Minibinder design against adenylosuccinate synthetase

This site asks a small protein to satisfy exposed backbone, cover hydrophobic side chains and accommodate nearby charges, all at once. Each polar group that gives up water at such an interface needs a suitable partner in return. The target is adenylosuccinate synthetase from an uncultured Dialister species, possibly a single domain of it, and the binder has 64 residues. All structures and binding effects here are predictions from modelled interfaces, not measurements.

Target sequence: MRYAGYVSGIDYMAITRLDILDKLKTLKICVGYQYKGELLKEFPASLKVLAEVEPVYEEFEGWETDISGVRSYDELPVNARRYVERLSEVSGIKIGIVSVGPRRDQTIILHEMF

Starting binder: RRDLIELLFELQELQERGDFREARRLRREARPYYRVRPEVLTVDENGRPPSNVWVVRPPPGASQ

Here is the predicted structure of the unmutated complex.
């Protein structure tokens, strides 16, 4: 994963319905691919290498609470913020939107993209 | 101007029911306004990518 903040036309990450993860005890983020004892940080380009890699995951504690009433980023449980921030870190893409439910008032906007 | 939040929820619903062809079609139709792709580097506890994480590139001049 690469940080790409200097690219013309900035990408943002949007997470819809973060609340669907409320009940999970653990969550996983793919942080790389192990190939013959070496950790590769990018998806392999070679089909031969791809056939031999194993994804490497980081495990995170879930938050196991109902977040559908949260209306600002700082109101999220610490474990939810940690998960979201690690997604951003691994991908190199800033978080722009986090929603905690299907309604528009359940959408937290961190960077306006409109 | 296309409503990004409505687009993302529609895409999520399509992917949750397995209608990947329609989700790709909707993303293609939205390209003049937003370039949207699913983020595939995350997985749930079952090893499946969640259908709720997206990478969005807004059009030039929309980020104000």
């Amino acid at each position: 994963m690469r940080y790409a903040g200097y690219v013309s036309g900035i990408d943002y990450m949007a997470i819809t319905r973060l609340d669907i993860l409320d009940k999970l005890k653990t969550l996983k983020i793919c942080v790389g691919y192990q190939y013959k004892g070496e950790l590769l940080k990018e998806f392999p380009a070679s089909l031969k290498v791809l056939a031999e890699v194993e994804p490497v995951y980081e495990e995170f504690e879930g938050w196991e609470t109902d977040i559908s009433g949260v209306r600002s980023y700082d109101e999220l449980p610490v474990n939810a913020r940690r998960y979201v921030e690690r997604l951003s870190e691994v991908s190199g893409i800033k978080i722009g939107i986090v929603s905690v439910g299907p309604r528009r008032d359940q959408t937290i906007i961190l960077h306006e993209m409109f | 101007r296309r409503d990004l939040i409505e687009l993302l929820f529609e895409l999520q619903e399509l992917q949750e029911r397995g209608d990947f062809r329609e989700a790709r079609r909707l993303r293609r139709e939205a390209r003049p306004y937003y370039r949207v792709r699913p983020e595939v580097l995350t997985v749930d506890e079952n090893g499946r990518p969640p259908s709720n994480v997206w990478v969005v590139r807004p059009p030039p001049g929309a980020s104000q």

In the starting model, the binder's first helix lies against the target's Thr16, Arg17, Thr107 and Phe114. A binder loop makes backbone hydrogen bonds to the target's Lys28 and Cys30, and binder residues 52 to 56 run alongside the target strand from Tyr12 to Thr16. Each trial mutates the working design, the best one so far, and is compared with it.

Trial 1 makes Pro50Ile, and computed binding goes up. The binder's loop proline has no steady contact with the target, whereas isoleucine reaches the target's Leu21. Nearby, binder Leu41 picks up the target's Leu87, and binder Thr42 trades that leucine for a hydrogen bond and contact with the target's Tyr83. Covering more hydrophobic surface is a plausible source of the gain, though removing proline may also let the loop settle differently. Ile50 enters the working design.

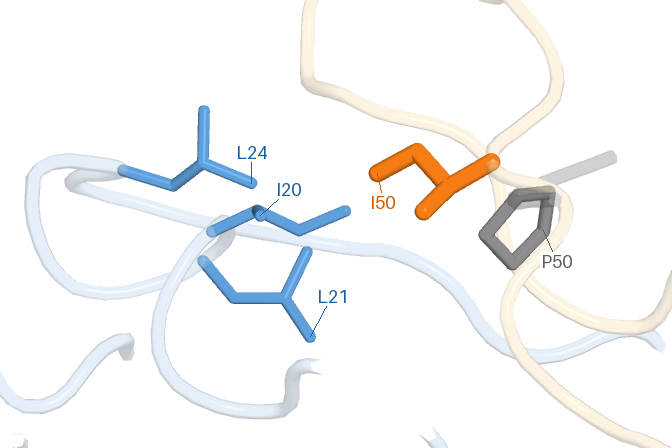
Pro50Ile beside the target's Ile20, Leu21 and Leu24, with the old side chain in gray, the new one in orange and target residues in blue. Dashes in these pictures mark polar contacts in a single prediction; the description keeps to bonds found in a majority of the models.

With Leu41Arg + Thr42Lys in trial 2, computed binding goes down. Binder Arg41 keeps the backbone bond to the target's Cys30 but leaves Leu87 for Val90, Ser91 and a hydrogen bond to the backbone of the target's Lys41. Binder Lys42 holds on to the target's Tyr83 but loses Leu27, and neighbouring binder Val43 loses its backbone bond to the target's Lys28. Long, charged side chains seem to disturb how this loop sits, although the two effects cannot be separated. Both mutations are dropped.

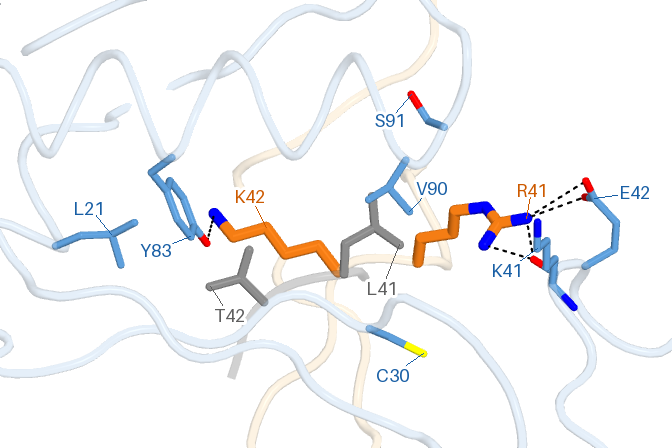
Leu41Arg + Thr42Lys with target residues including Cys30, Tyr83, Val90 and Ser91.

Trial 3 combines Ile5Arg + Trp54Ile + Val56Asp, and computed binding falls steeply. The model cannot place this binder reliably, so only the old contacts are informative. Binder Ile5 rests against the target's Arg104 and Thr107, Trp54 hydrogen bonds to the target's Ala14 and Thr16, and Val56 pairs with the target's Tyr12 backbone while touching Met113. An arginine beside another arginine, the missing indole or an aspartate against methionine could each be costly. The working design stays as it is.

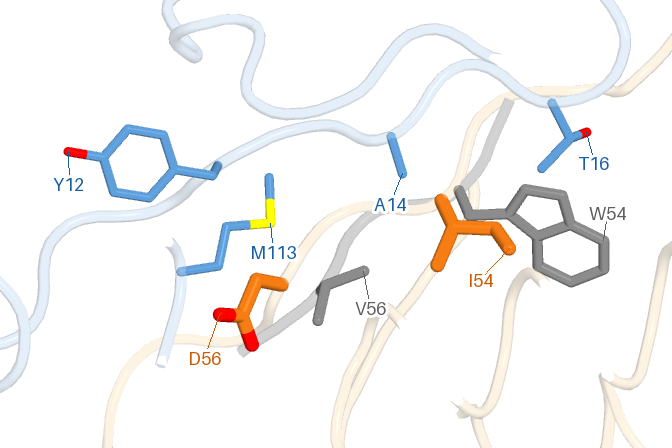
Trp54Ile + Val56Asp with the target's Tyr12, Ala14, Thr16 and Met113.

Computed binding rises in trial 4, with Val43Ala + Val53Ile. Binder Ala43 gives up side-chain contact with the target's Lys28 but preserves the backbone bond to it and still meets the target's Tyr57. On the binder strand, Ile53 keeps the target's Met13 and extends to Leu87. A salt bridge also appears between binder Glu16 and the target's Arg17. Isoleucine's extra carbon may fill the hydrophobic space better, but neither mutation is tested alone. Both are carried forward.

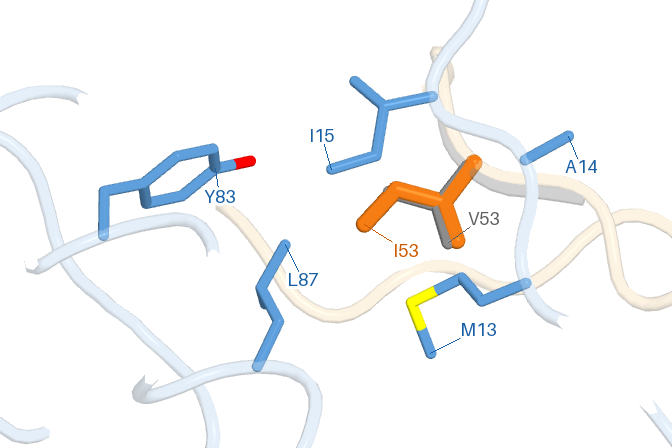
Val53Ile among the target's Met13, Ile15, Tyr83 and Leu87.

Leu8Thr + Ala43Glu + Asn52Ile, in trial 5, sends computed binding sharply down. Binder position 8 only grazes the target with either residue. Glu43 loses the backbone bond to the target's Lys28 and most of the contact with Tyr57. Ile52 retains its backbone bonds to the target's Thr16 and touches Ile15, Arg17 and Leu21, but loses asparagine's hydrogen bond to the Arg17 backbone and its contact with Ile20. The new hydrophobic contacts apparently cannot offset the combined losses, and the set is discarded.

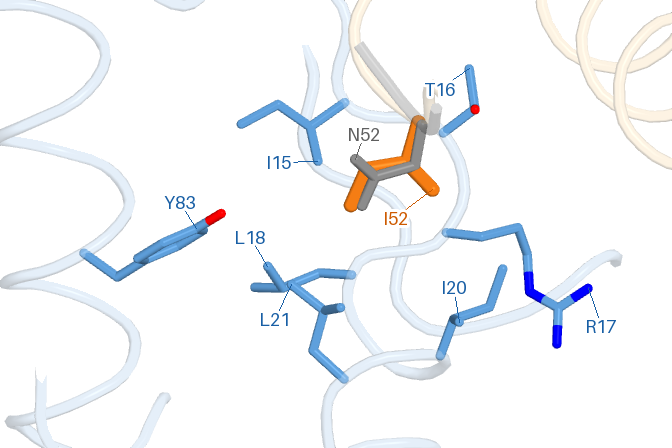
Asn52Ile with target residues including Ile15, Thr16, Arg17, Ile20 and Leu21.

Trial 6 tries Asn52Ser alone, and computed binding goes down. Like isoleucine, serine maintains the backbone bonds to the target's Thr16 and touches Arg17, yet loses both the hydrogen bond to the Arg17 backbone and the Ile20 contact. Polarity alone therefore seems insufficient at this binder position, where the reach and shape of asparagine's amide probably matter. Asn52 stays.

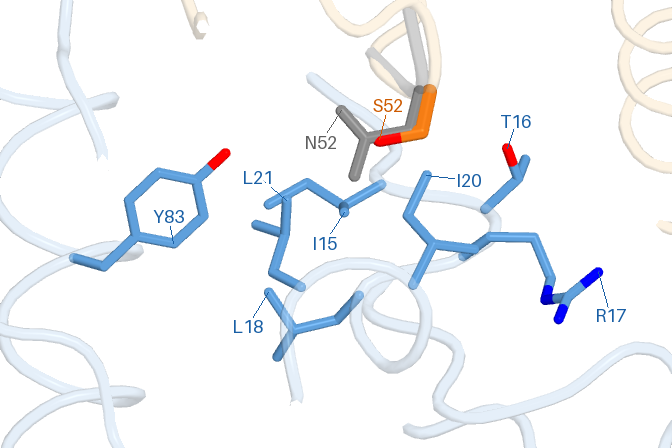
Asn52Ser near the target's Thr16, Arg17 and Ile20.

In trial 7, Glu45Ile + Val55Tyr lowers computed binding by a large margin. Binder Ile45 still touches the target's Thr26 but cannot hydrogen bond to it as glutamate does. Binder Tyr55 keeps valine's contacts with the target's Asp11 and Ile93 and adds a hydrogen bond to Asp11, while binder Asn52 loses its bond to the target's Arg17 backbone. The lost polar contacts or the ring's bulk may be responsible, but the contacts do not fully explain so large a fall. Neither mutation is kept.

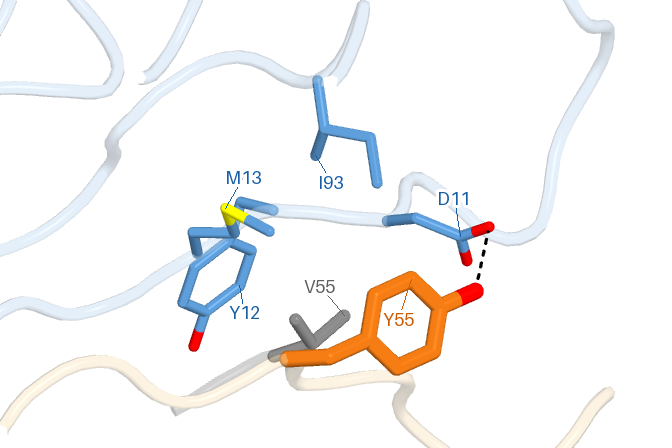
Val55Tyr with the target's Asp11, Tyr12, Met13 and Ile93.

Trial 8 introduces Leu41Glu, and computed binding drops heavily. Binder Leu41 bonds through its backbone to the target's Cys30 and lays its side chain against Leu87. Glutamate does neither, and binder Ala43 also comes away from the target's Tyr57. A carboxylate is expensive to remove from water beside a hydrophobic patch. Since arginine also loses the Leu87 contact, the likely lesson is that this position wants a nonpolar side chain. Leu41 is retained.

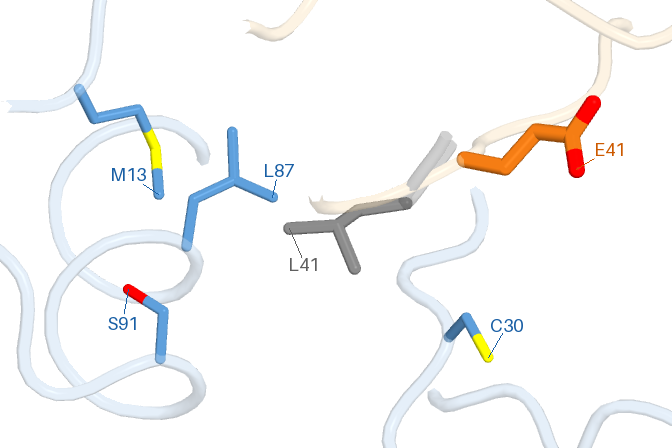
Leu41Glu beside the target's Met13, Cys30, Leu87 and Ser91.

Val56Ile + Ser63Ala leaves computed binding about level in trial 9. Binder Ile56 preserves the backbone pairing with the target's Tyr12 and adds contact with Phe114. In the binder's tail, Ser63 only brushes the target's Tyr6, and alanine makes no lasting contact. The strand appears to tolerate a slightly larger branched residue, with no evident benefit, so the pair is not adopted.

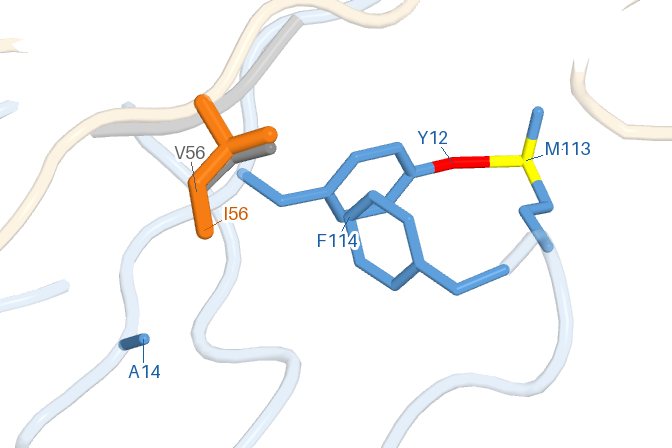
Val56Ile with the target's Tyr12, Ala14, Met113 and Phe114.

Trial 10 makes Arg37Asn, and computed binding hardly moves. Binder Arg37 forms a salt bridge with the target's Asp11 in the starting model, but in the working design it only skims Asp11 and Ile93. Asparagine has no consistent partner. Such a loose contact probably contributes little, and the working design keeps its arginine.

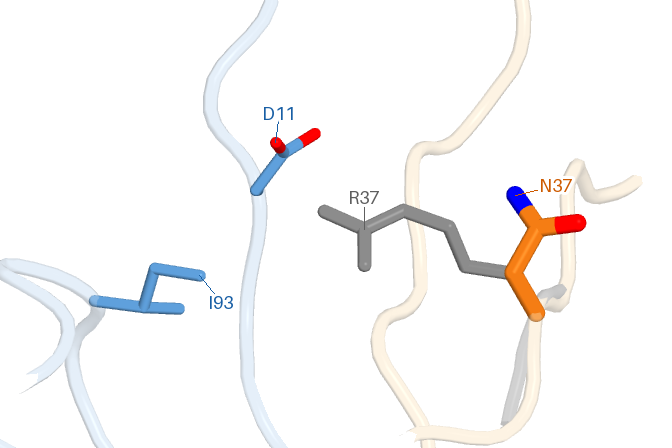
Arg37Asn near the target's Asp11 and Ile93.

Computed binding is again essentially unchanged with Glu6Ile + Gln64Leu in trial 11. Binder Ile6 forfeits glutamate's salt bridge to the target's Arg104, while the terminal residue goes from a faint touch on the target's Tyr6 to contact with Gly5. The bridge may be worth little, as is common where water competes, or the two changes may cancel. Both are set aside.

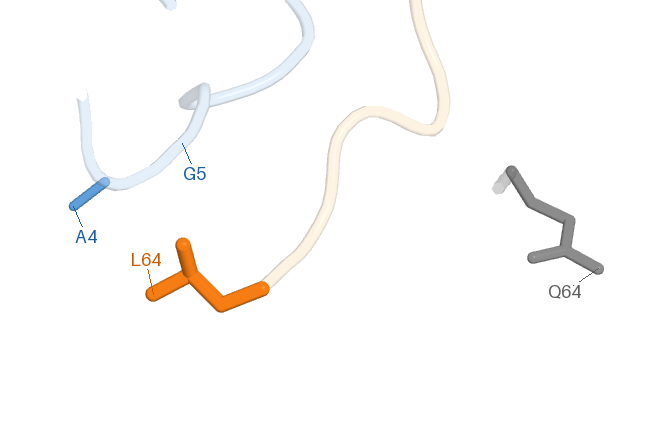
Gln64Leu near the target's Ala4 and Gly5, with the old binder laid onto the new pose.

Asp44Asn, in trial 12, makes no real difference to computed binding. Both binder residues lie against the target's Leu24. They are nearly the same shape, which suggests that this contact does not depend on the negative charge. Asp44 remains.

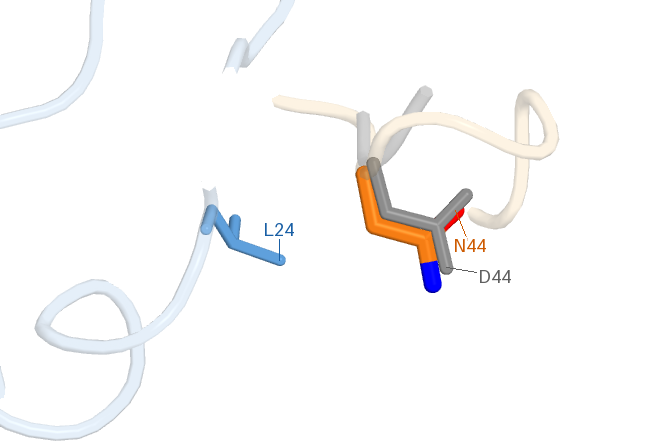
Asp44Asn beside the target's Leu24.

Trial 13 pairs Leu8Lys + Ile53Lys, and computed binding goes far down. No dependable bound arrangement emerges. Before mutation, binder Leu8 sits lightly near the target's Ala14, Thr16 and Ile97, and Ile53 nestles against the target's Met13 and Leu87. Burying a charge against those hydrophobic residues is a likely penalty, though the lysine in the helix could contribute too. The pair is rejected.

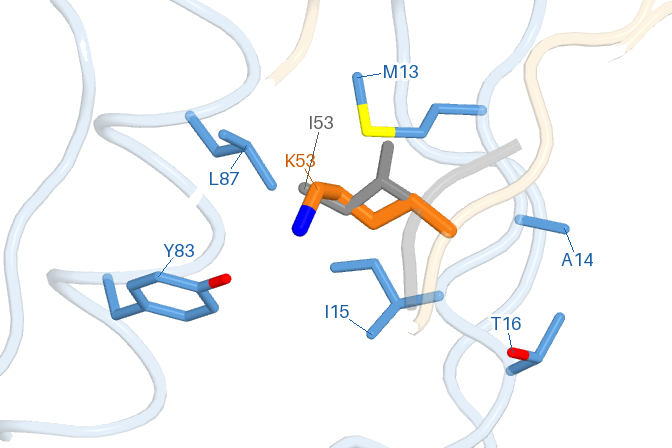
Ile53Lys with target residues including Met13, Ile15, Tyr83 and Leu87.

Trial 14 makes Phe9Ile, and computed binding goes up. The binder's phenylalanine contacts the target's Ser99, Pro102 and Arg103, whereas isoleucine meets Arg104. Along the same helix, binder Leu4 gains the target's Ile97, and Ile5 gains Thr107 and Ile109. The smaller side chain may let the helix seat better on this surface. Binder Asn52 loses its bond to the target's Arg17 backbone, so that bond alone is unlikely to explain the earlier preference for asparagine. Ile9 joins the working design.

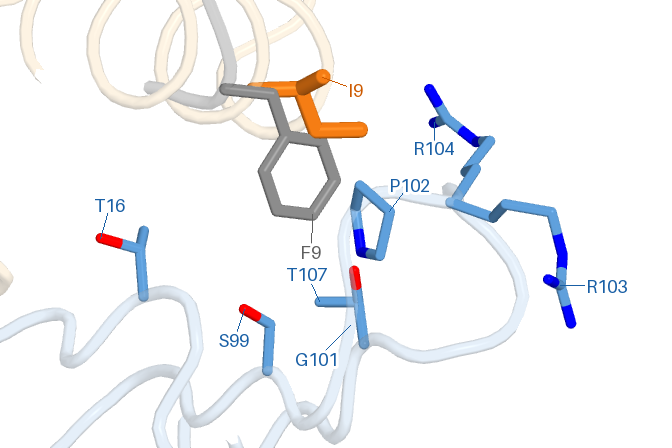
Phe9Ile with target residues including Ser99, Pro102, Arg103, Arg104 and Thr107.

With Glu13Arg in trial 15, computed binding holds roughly steady. Neither side chain at this binder helix position has a persistent target contact, which probably explains why even a charge reversal goes unnoticed. Glu13 is left in place.

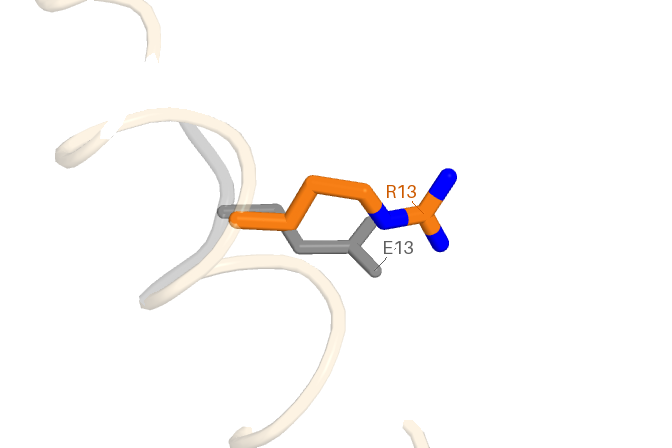
Glu13Arg on the binder, with no target residue close enough to be drawn.

Gln15Thr + Glu39Leu + Pro58Ile raises computed binding in trial 16. Binder position 15 stays clear of the target. Leu39 comes into light contact with the target's Met13, Ser91 and Ile93, where glutamate has no regular partner, and Ile58 meets the target's Ser8 in place of proline's contact with Tyr12. Replacing a charge near the hydrophobic patch may help, but these modest shifts do not identify the cause. All three mutations are carried forward.

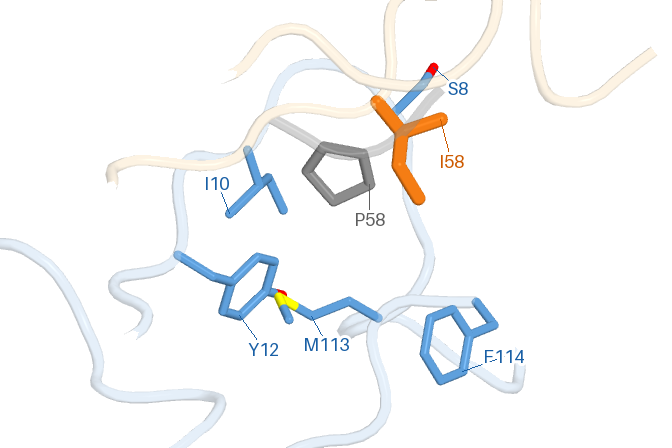
Pro58Ile with target residues including Ser8, Ile10 and Tyr12.

Trial 17 makes Arg57Tyr, and computed binding stays about the same. Binder Arg57 touches the target's Gly9 and forms a salt bridge with Asp11. Tyrosine gives up the bridge and lies against Gly9 and Ile10, perhaps trading one modest interaction for another. Arg57 is kept.

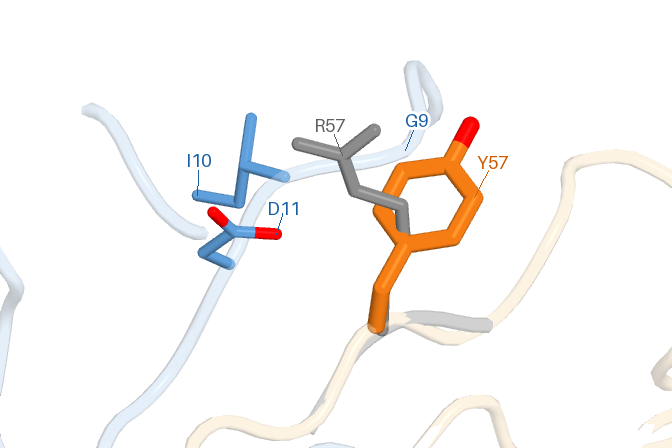
Arg57Tyr beside the target's Gly9, Ile10 and Asp11.

The best design overall is the one from trial 16, carrying Phe9Ile + Gln15Thr + Glu39Leu + Val43Ala + Pro50Ile + Val53Ile + Pro58Ile. Its computed binding is far above that of the starting binder, and its interface is modelled with confidence.

Final binder: RRDLIELLIELQELTERGDFREARRLRREARPYYRVRPLVLTADENGRPISNIWVVRIPPGASQ

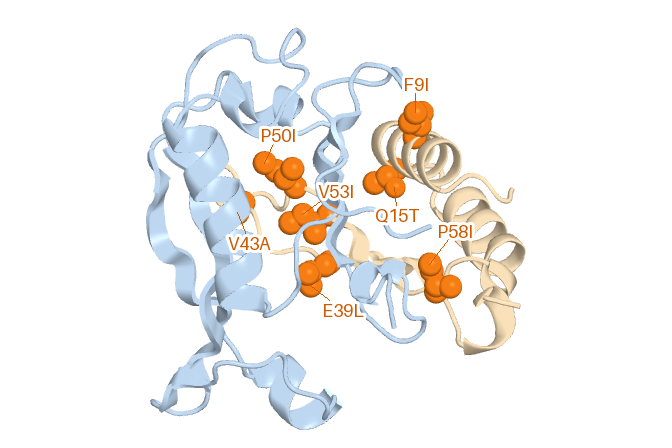
The whole final complex, with the target in pale blue, the binder in pale orange and side chains that differ from the start as orange spheres.

The predictions favor a binder that preserves backbone pairing, with its positions 52, 54 and 56 facing the target's Thr16, Ala14 and Tyr12, and its positions 41 and 43 facing Cys30 and Lys28. Around that framework they favor aliphatic side chains: Leu41 and Ile53 over the target's Leu87, Ile50 against Ile20 and Leu21, and isoleucine rather than phenylalanine at binder position 9, beside the target's Arg104. Binder position 52 prefers asparagine. Binder Ile5, Thr42, Ala43, Glu45, Trp54 and Val55 are prudent to keep, although they change only in combinations.

The modelled results argue against glutamate at binder position 41 and, less directly, against other charges at 5, 8, 41, 42, 43, 53 and 56, or a bulky ring at 55. Binder positions 13, 37, 44 and 57 tolerate the substitutions tried. For this target, the predictions favor intact backbone bonds and well-fitted hydrophobic side chains over salt bridges at the rim.